The starting design was a 75-residue minibinder of three helices, modeled against a glycine cleavage system regulatory protein from Rhodospirillales. Its first helix and the preceding loop lay across strands of the target, while its third helix ran along a target helix and the adjoining loop.

Target sequence: MSHNLLVTLFCPDRTGLVAAVTGQLFDMGLNLGDTTFAVLGTGAEFTAVCEAPDDVSSDDVEGALKGLPEAEDARVEVRPFGLDPVADPSGRITHRVYVRGGDRPGLVARMAEVFGQYEANIVRMSAEHMPDLAGGQYVVRFDVNIPATAVERCLNTAANTAGELHLTCHVEGVERSVTA

Starting binder sequence: SPPYNSFSENEIRLLSAKARFEDVISYGLSRKDMKKKLEEIMEELEELEDVYADNKFYQRLRDEVYLYYDYHFNR

Computed backbone of the complex, before any changes:
């Protein structure tokens, strides 16, 4: 028997944080479902939906994570996950859309409108500051699920939207060989 | 200038490696599939080392991937 937990953690960023947190959760017998990790300024954020054995409580998980040296000074919250943890097909990534110079005001909102027009779902989004890559600028990546019937139209509109902002856009398709 | 207005092949390879690593973290893959995906990413990062050895984005990604692999498969 099992139950679902929402695990959140925020602390000063340091290399190996996501490995330590996920490793600890695995060692406690948790199965990780949907998970995010992001560096936010000098901090880092980890959030995951986990399936836990009935004999592993929220307090057990919280205590273990707070004990990690990598998570020193972490703010940890673990509570029951009250939503459906089952992966929705719209949560699968079909394409990645990269935009160089993507820190421009309004880019995210405009791209969200484009993806919304085609019933595409933004599954994940990241912004990377890469001083030695992409001309030393920000690259925003949109990981999207685009319905098969709308792929070409959606991607063309996304590229045109980036072009109106004088930004460079690159698209790659995602091949998935793994089943749940 | 033109170079910062387009993505080079190696830049896309590095950005894609980051995205694929995030996929491994984000999905509940079987341990076998997770190991396979991580090893593919590690191979790609090894191929990129000659170009990006001193690049901080590359270094952080390489370290995170190897630490993740070590925590999950060498403990």
């Amino acid at each position: 028997m099992s139950h679902n937990l929402l695990v959140t953690l925020f602390c000063p960023d340091r290399t190996g944080l996501v490995a330590a947190v996920t490793g600890q959760l695995f060692d406690m017998g948790l199965n990780l479902g949907d998970t995010t990790f992001a560096v936010l300024g000098t901090g880092a954020e980890f959030t995951a939906v986990c399936e836990a054995p009935d004999d592993v409580s929220s307090d057990d998980v919280e205590g273990a994570l707070k004990g990690l040296p990598e998570a020193e000074d972490a703010r940890v919250e673990v509570r029951p996950f009250g939503l459906d943890p089952v992966a929705d097909p719209s949560g699968r990534i079909t394409h990645r859309v990269y935009v160089r110079g993507g820190d421009r005001p309004g880019l995210v909102a405009r791209m969200a409108e484009v993806f919304g027009q085609y019933e595409a779902n933004i599954v994940r989004m990241s912004a990377e500051h890469m001083p030695d890559l992409a001309g030393g600028q920000y690259v925003v990546r949109f990981d999207v699920n685009i319905p098969a019937t709308a792929v070409e139209r959606c991607l063309n509109t996304a590229a045109n939207t980036a072009g109106e902002l004088h930004l460079t856009c690159h698209v790659e398709g995602v091949e998935r060989s793994v089943t749940a | 200038s033109p170079p910062y207005n387009s993505f080079s092949e190696n830049e896309i390879r590095l950005l894609s490696a980051k995205a694929r690593f995030e996929d491994v973290i984000s999905y509940g893959l079987s341990r076998k599939d997770m190991k396979k995906k991580l090893e593919e990413i590690m191979e790609e990062l090894e191929e990129l080392e000659d170009v990006y050895a001193d690049n901080k984005f590359y270094q952080r990604l390489r370290d995170e991937v190897y630490l993740y692999y070590d925590y999950h498969f060498n403990r």

The binder's Phe7 and Leu15 met the target's Tyr98 and Val139, and charged residues along the first helix formed salt bridges. All structures and binding effects described here were computed, and none was tested by experiment. Each mutant was made from and compared with the baseline, the best design up to that point.

The edit F57Y, in the third helix, was predicted to leave binding essentially unchanged. Tyrosine kept the ring's contacts with the target's Glu128 and Met130 and added a hydrogen bond to Glu128, which may only have repaid the cost of desolvating the hydroxyl.

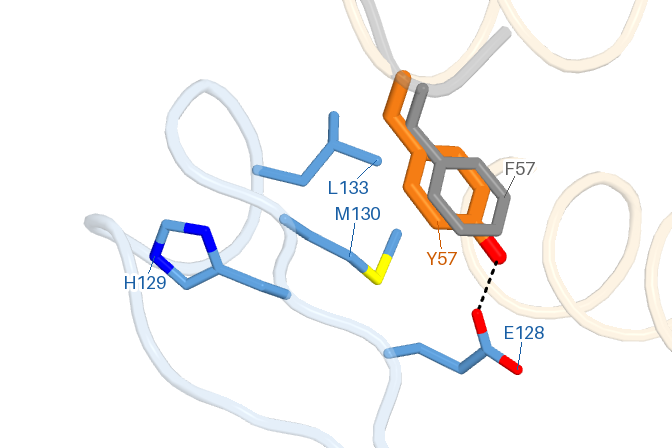
F57Y near target Glu128 and Met130, with the old side chain gray, the new one orange and target residues blue. These views use one predicted model apiece and draw its polar contacts as dashes; the description keeps to bonds found in a majority of the models.

A mutant combining L14M, L15M, L67I and Y71R was level with the baseline by the score. Met14 rested against the target's Leu133, Met15 kept leucine's partners, and Ile67 lost touch with target Thr15. Arg71 gave up a hydrogen bond to target Glu70 and gained a salt bridge to Asp27, while the binder's Glu22 lost its bridge to target Arg124. Gains and losses may have canceled.

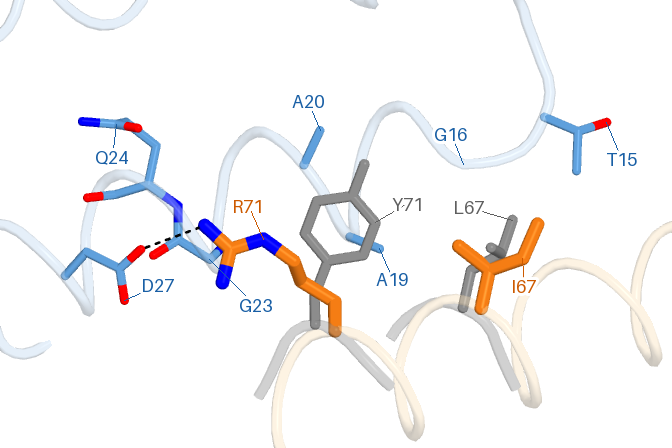
Y71R and L67I with target Thr15, Gly16, Ala19, Gly23 and Asp27.

Together, E11W, K18Y, D23E and Y68P were predicted to impair binding severely. The binder could not be placed reliably, so its new contacts were unknown. Glu11, Lys18 and Asp23 had all formed salt bridges to the target, and Tyr68 had covered target Val18, Ala19 and Thr22. Proline could also have disrupted the third helix, but no single edit could be blamed.

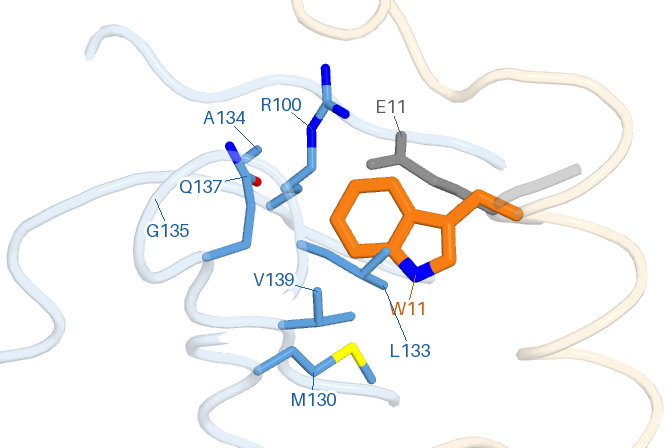
E11W with target Arg100, Met130 and Leu133.

The predicted effect of E11K was negative. The binder's glutamate had paired with the target's Arg100. Lysine reached target Met130 but set a positive charge beside that arginine, probably turning attraction into repulsion.

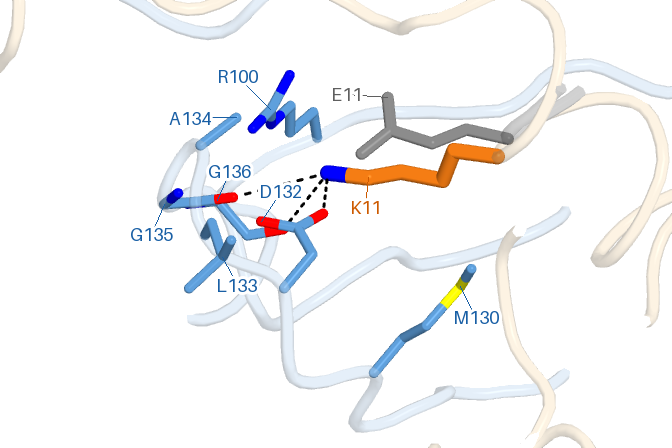
E11K with target Arg100, Met130 and Leu133.

L67F was computed to be neutral. Both side chains lay against the target's Thr15 and Gly16, and the larger ring found no additional partner.

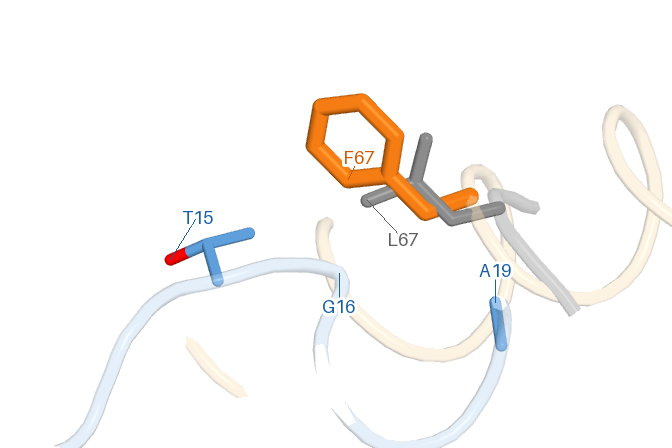
L67F with target Thr15, Gly16 and Ala19.

The mutant carrying F7S, L15H, E22Y and L67S was far inferior by the score. Ser7 kept none of phenylalanine's contacts with target Tyr98, Arg100, Val139, Thr168 and His170. Tyr22 touched target Phe37 in place of salt bridges to Arg124 and Arg141, and Ser67 only grazed the surface. His15 retained leucine's partners but was more polar. Losses of both nonpolar burial and charge pairing plausibly contributed, in unknown shares.

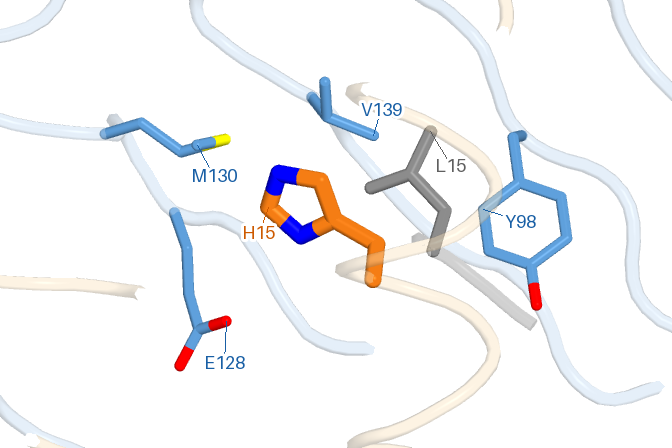
L15H with target Tyr98, Glu128, Met130 and Val139.

I12Y, R31L, E64I and H72Y were jointly computed to be highly unfavorable. The binder shifted on the target. Tyr12 spread onto target Tyr98 and Glu172, Leu31 let go of target Phe26, and Tyr72 took up that residue while leaving Thr22. Ile64 could not reproduce glutamate's hydrogen bond to the backbone of target Gly16. The new contacts apparently did not make up for the disturbed fit.

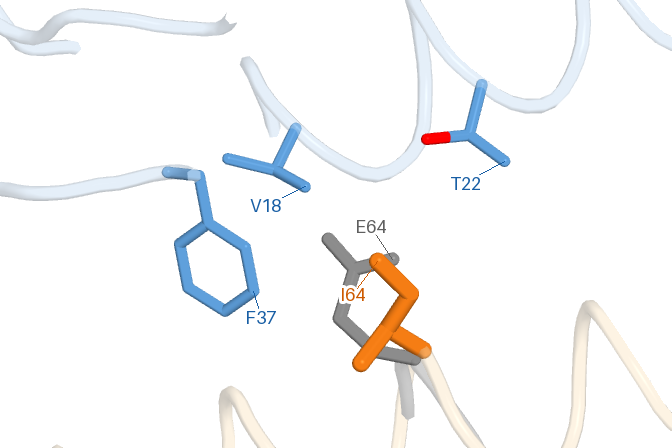
E64I with target Val18, Thr22 and Phe37, the old binder superimposed on the new pose.

F7W made no appreciable difference to predicted binding. Tryptophan occupied the same site, reaching the target's Val99 and Cys169 and hydrogen bonding to Thr168, while the binder's Ala19 lost a backbone hydrogen bond to target Arg124. The site seemed to accept a larger aromatic ring without rewarding it.

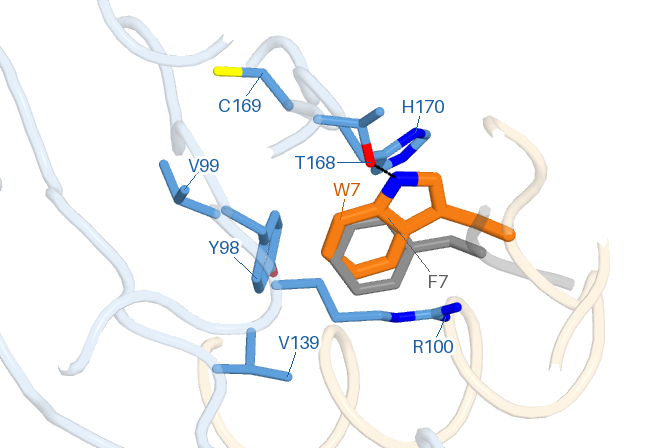
F7W with target Tyr98, Val99, Arg100, Thr168, Cys169 and His170.

The combination of Y4P, E22D, S26A and F57Y was predicted to improve binding, and it replaced the starting design as the baseline. Where Tyr4 had only brushed the target, the backbone of Pro4 hydrogen bonded to target Thr168. The shorter Asp22 kept the salt bridge to target Arg141 and lost that to Arg124, but escaped the like charge of Asp143. Ala26 shed serine's side-chain hydrogen bonds while preserving the backbone pairing with target Thr35, and Tyr57 again bonded to target Glu128. Since F57Y alone had been neutral, the gain probably required one or more of the other edits, perhaps through a stiffer loop or reduced repulsion.

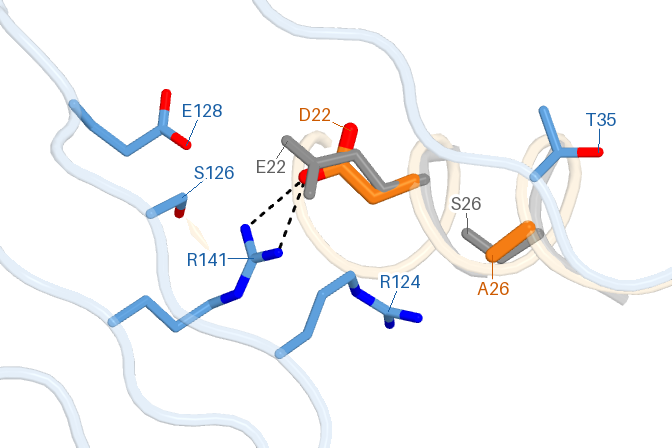
E22D and S26A with target Thr35, Arg124, Glu128 and Arg141.

For E11G, L15K, R60D and E64M together, the predicted effect was strongly negative. No dependable binding geometry emerged. In the baseline, Glu11 and Arg60 had paired with target Arg100 and Asp13, respectively, and Glu64 had bonded to target Gly16. Removing these groups while putting a charge in the largely nonpolar site of the binder's Leu15 offered several possible causes.

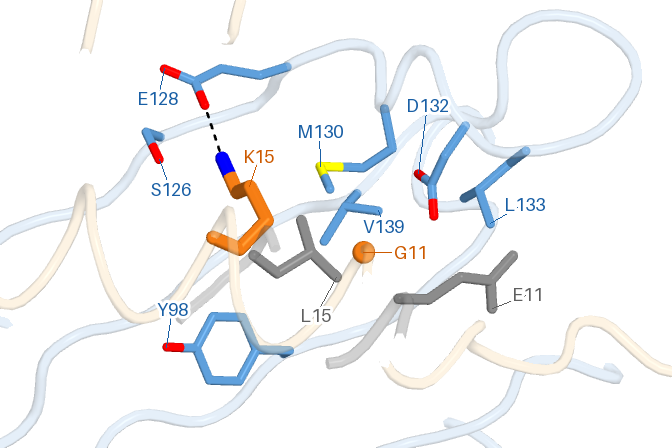
L15K and E11G with target Tyr98, Glu128, Met130, Leu133 and Val139.

A26K was superior by the score and was carried forward into the baseline. Like alanine, lysine paired through its backbone with the target's Thr35, but its long side chain also lay against Ile93 and formed a salt bridge with Asp34. The binder's Tyr27 and Asp22 gained hydrogen bonds to target Ile93 and Arg124, respectively. Lysine probably suited this site by combining a nonpolar stem with a charged tip that reached an acid neither serine nor alanine had engaged.

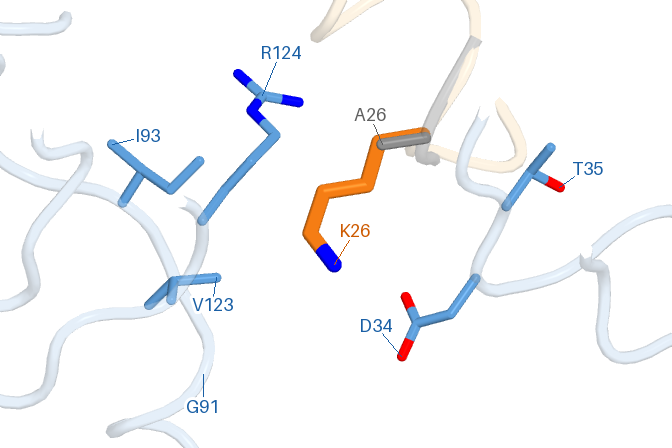
A26K with target Asp34, Thr35 and Ile93.

The set I12L, R20K, Y68R and Y71H was computed to be unfavorable. The conservative edits at binder positions 12 and 20 changed little locally. Arg68, however, only skimmed the target helix that tyrosine had covered, and His71 kept target Gly23 but lost Ala19 and Ala20. Poorer coverage of this helix was a likely cause, although the binder's Lys18 also lost its salt bridge to target Glu128.

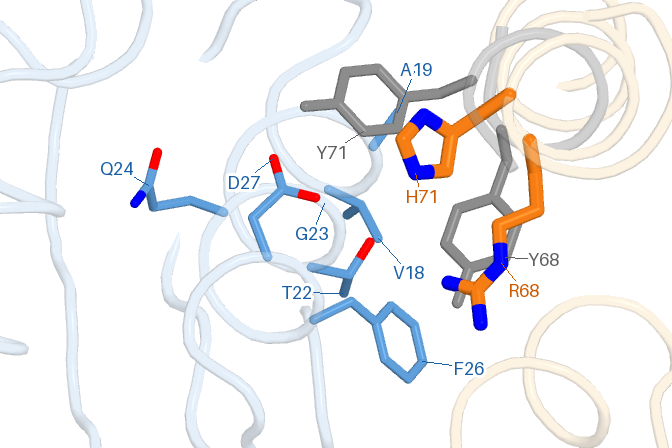
Y71H and Y68R with target Val18, Ala19, Thr22 and Gly23.

On its own, I12Y was predicted to impair binding greatly. Tyrosine touched the target's His170 just as isoleucine had, so its own contacts did not explain the result. In the binder's loop, Pro4 lost its hydrogen bond to target Thr168, and Phe7 parted from target Thr168 and Cys169. The bulkier ring may have displaced that loop, and the earlier mutant containing I12Y had likewise lost the Thr168 contact.

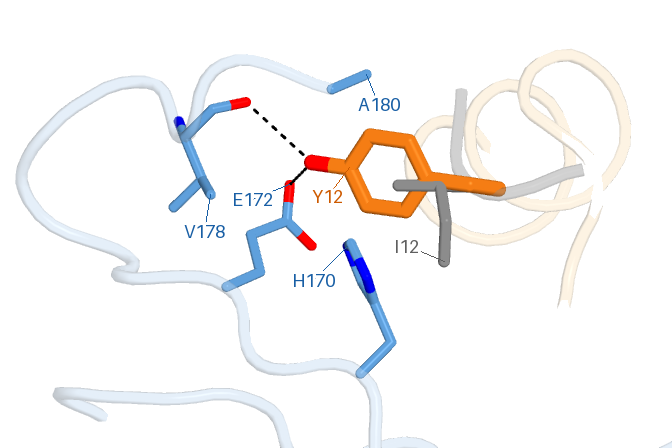
I12Y with target His170 and Glu172.

R60A proved inferior to the baseline by the score. Arginine had formed a salt bridge with the target's Asp13 and leaned on Thr15, whereas alanine made no lasting contact. That loss probably accounted for the decline, along with a broken bridge between binder Lys18 and target Glu128.

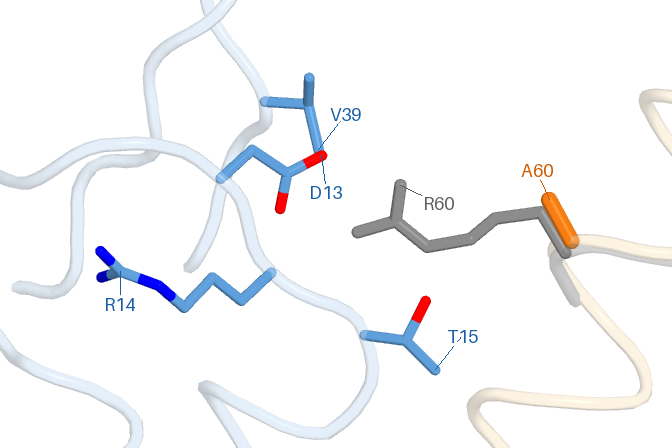
R60A with target Asp13, Arg14 and Thr15.

The predicted effect of N5Y was negligible, and the edit was not kept. Asparagine had scarcely met the target, whereas tyrosine touched target Gly135 and bonded through its backbone to Thr168. The binder's Pro4 lost its own bond to that threonine, suggesting an even exchange.

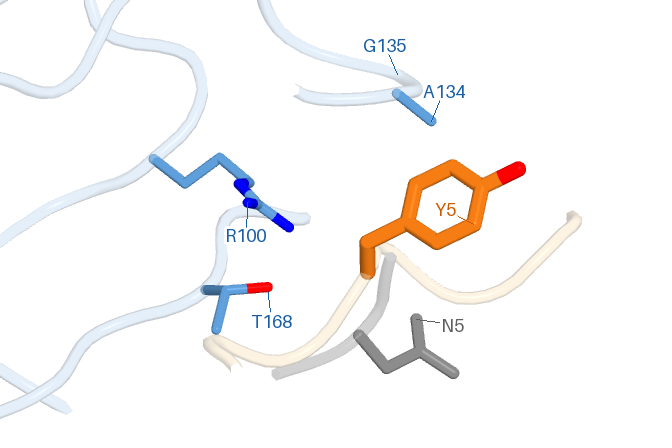
N5Y with target Arg100, Gly135 and Thr168.

The best design overall was therefore the baseline established by A26K. It differed from the start by Y4P, E22D, S26K and F57Y, and was predicted to bind better through a confidently modeled interface.

Final binder sequence: SPPPNSFSENEIRLLSAKARFDDVIKYGLSRKDMKKKLEEIMEELEELEDVYADNKYYQRLRDEVYLYYDYHFNR

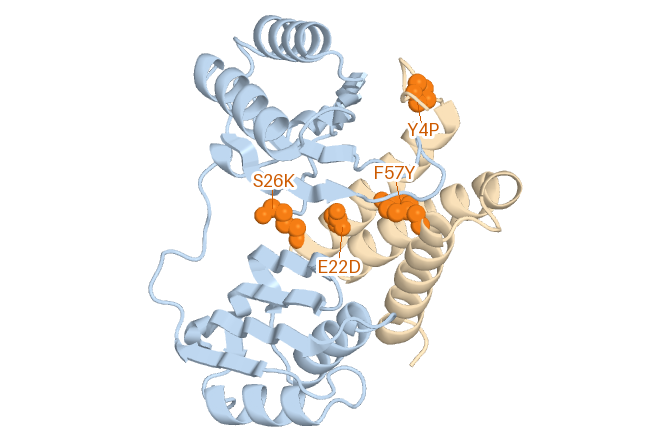
The final complex, with the target pale blue, the binder pale orange and side chains that differ from the start as orange spheres.

Against the target's strands, the predictions favored a binder with an aromatic residue at position 7, a compact aliphatic one at 12 and a nonpolar one such as leucine at 15. They also favored matched charges: glutamate at 11 for target Arg100, lysine at 26 for target Asp34 and arginine at 60 for target Asp13. Evidence from combined edits alone supported keeping acids at 22 and 23 opposite the target's arginines, glutamate at 64, and tyrosines over the target helix at 68 and, less strictly, 71. Larger side chains at 7 and 67 brought no predicted gain. The changes to avoid were tyrosine at 12, charge reversal at 11, truncation at 60 and, more tentatively, serine at 7 or proline within the third helix.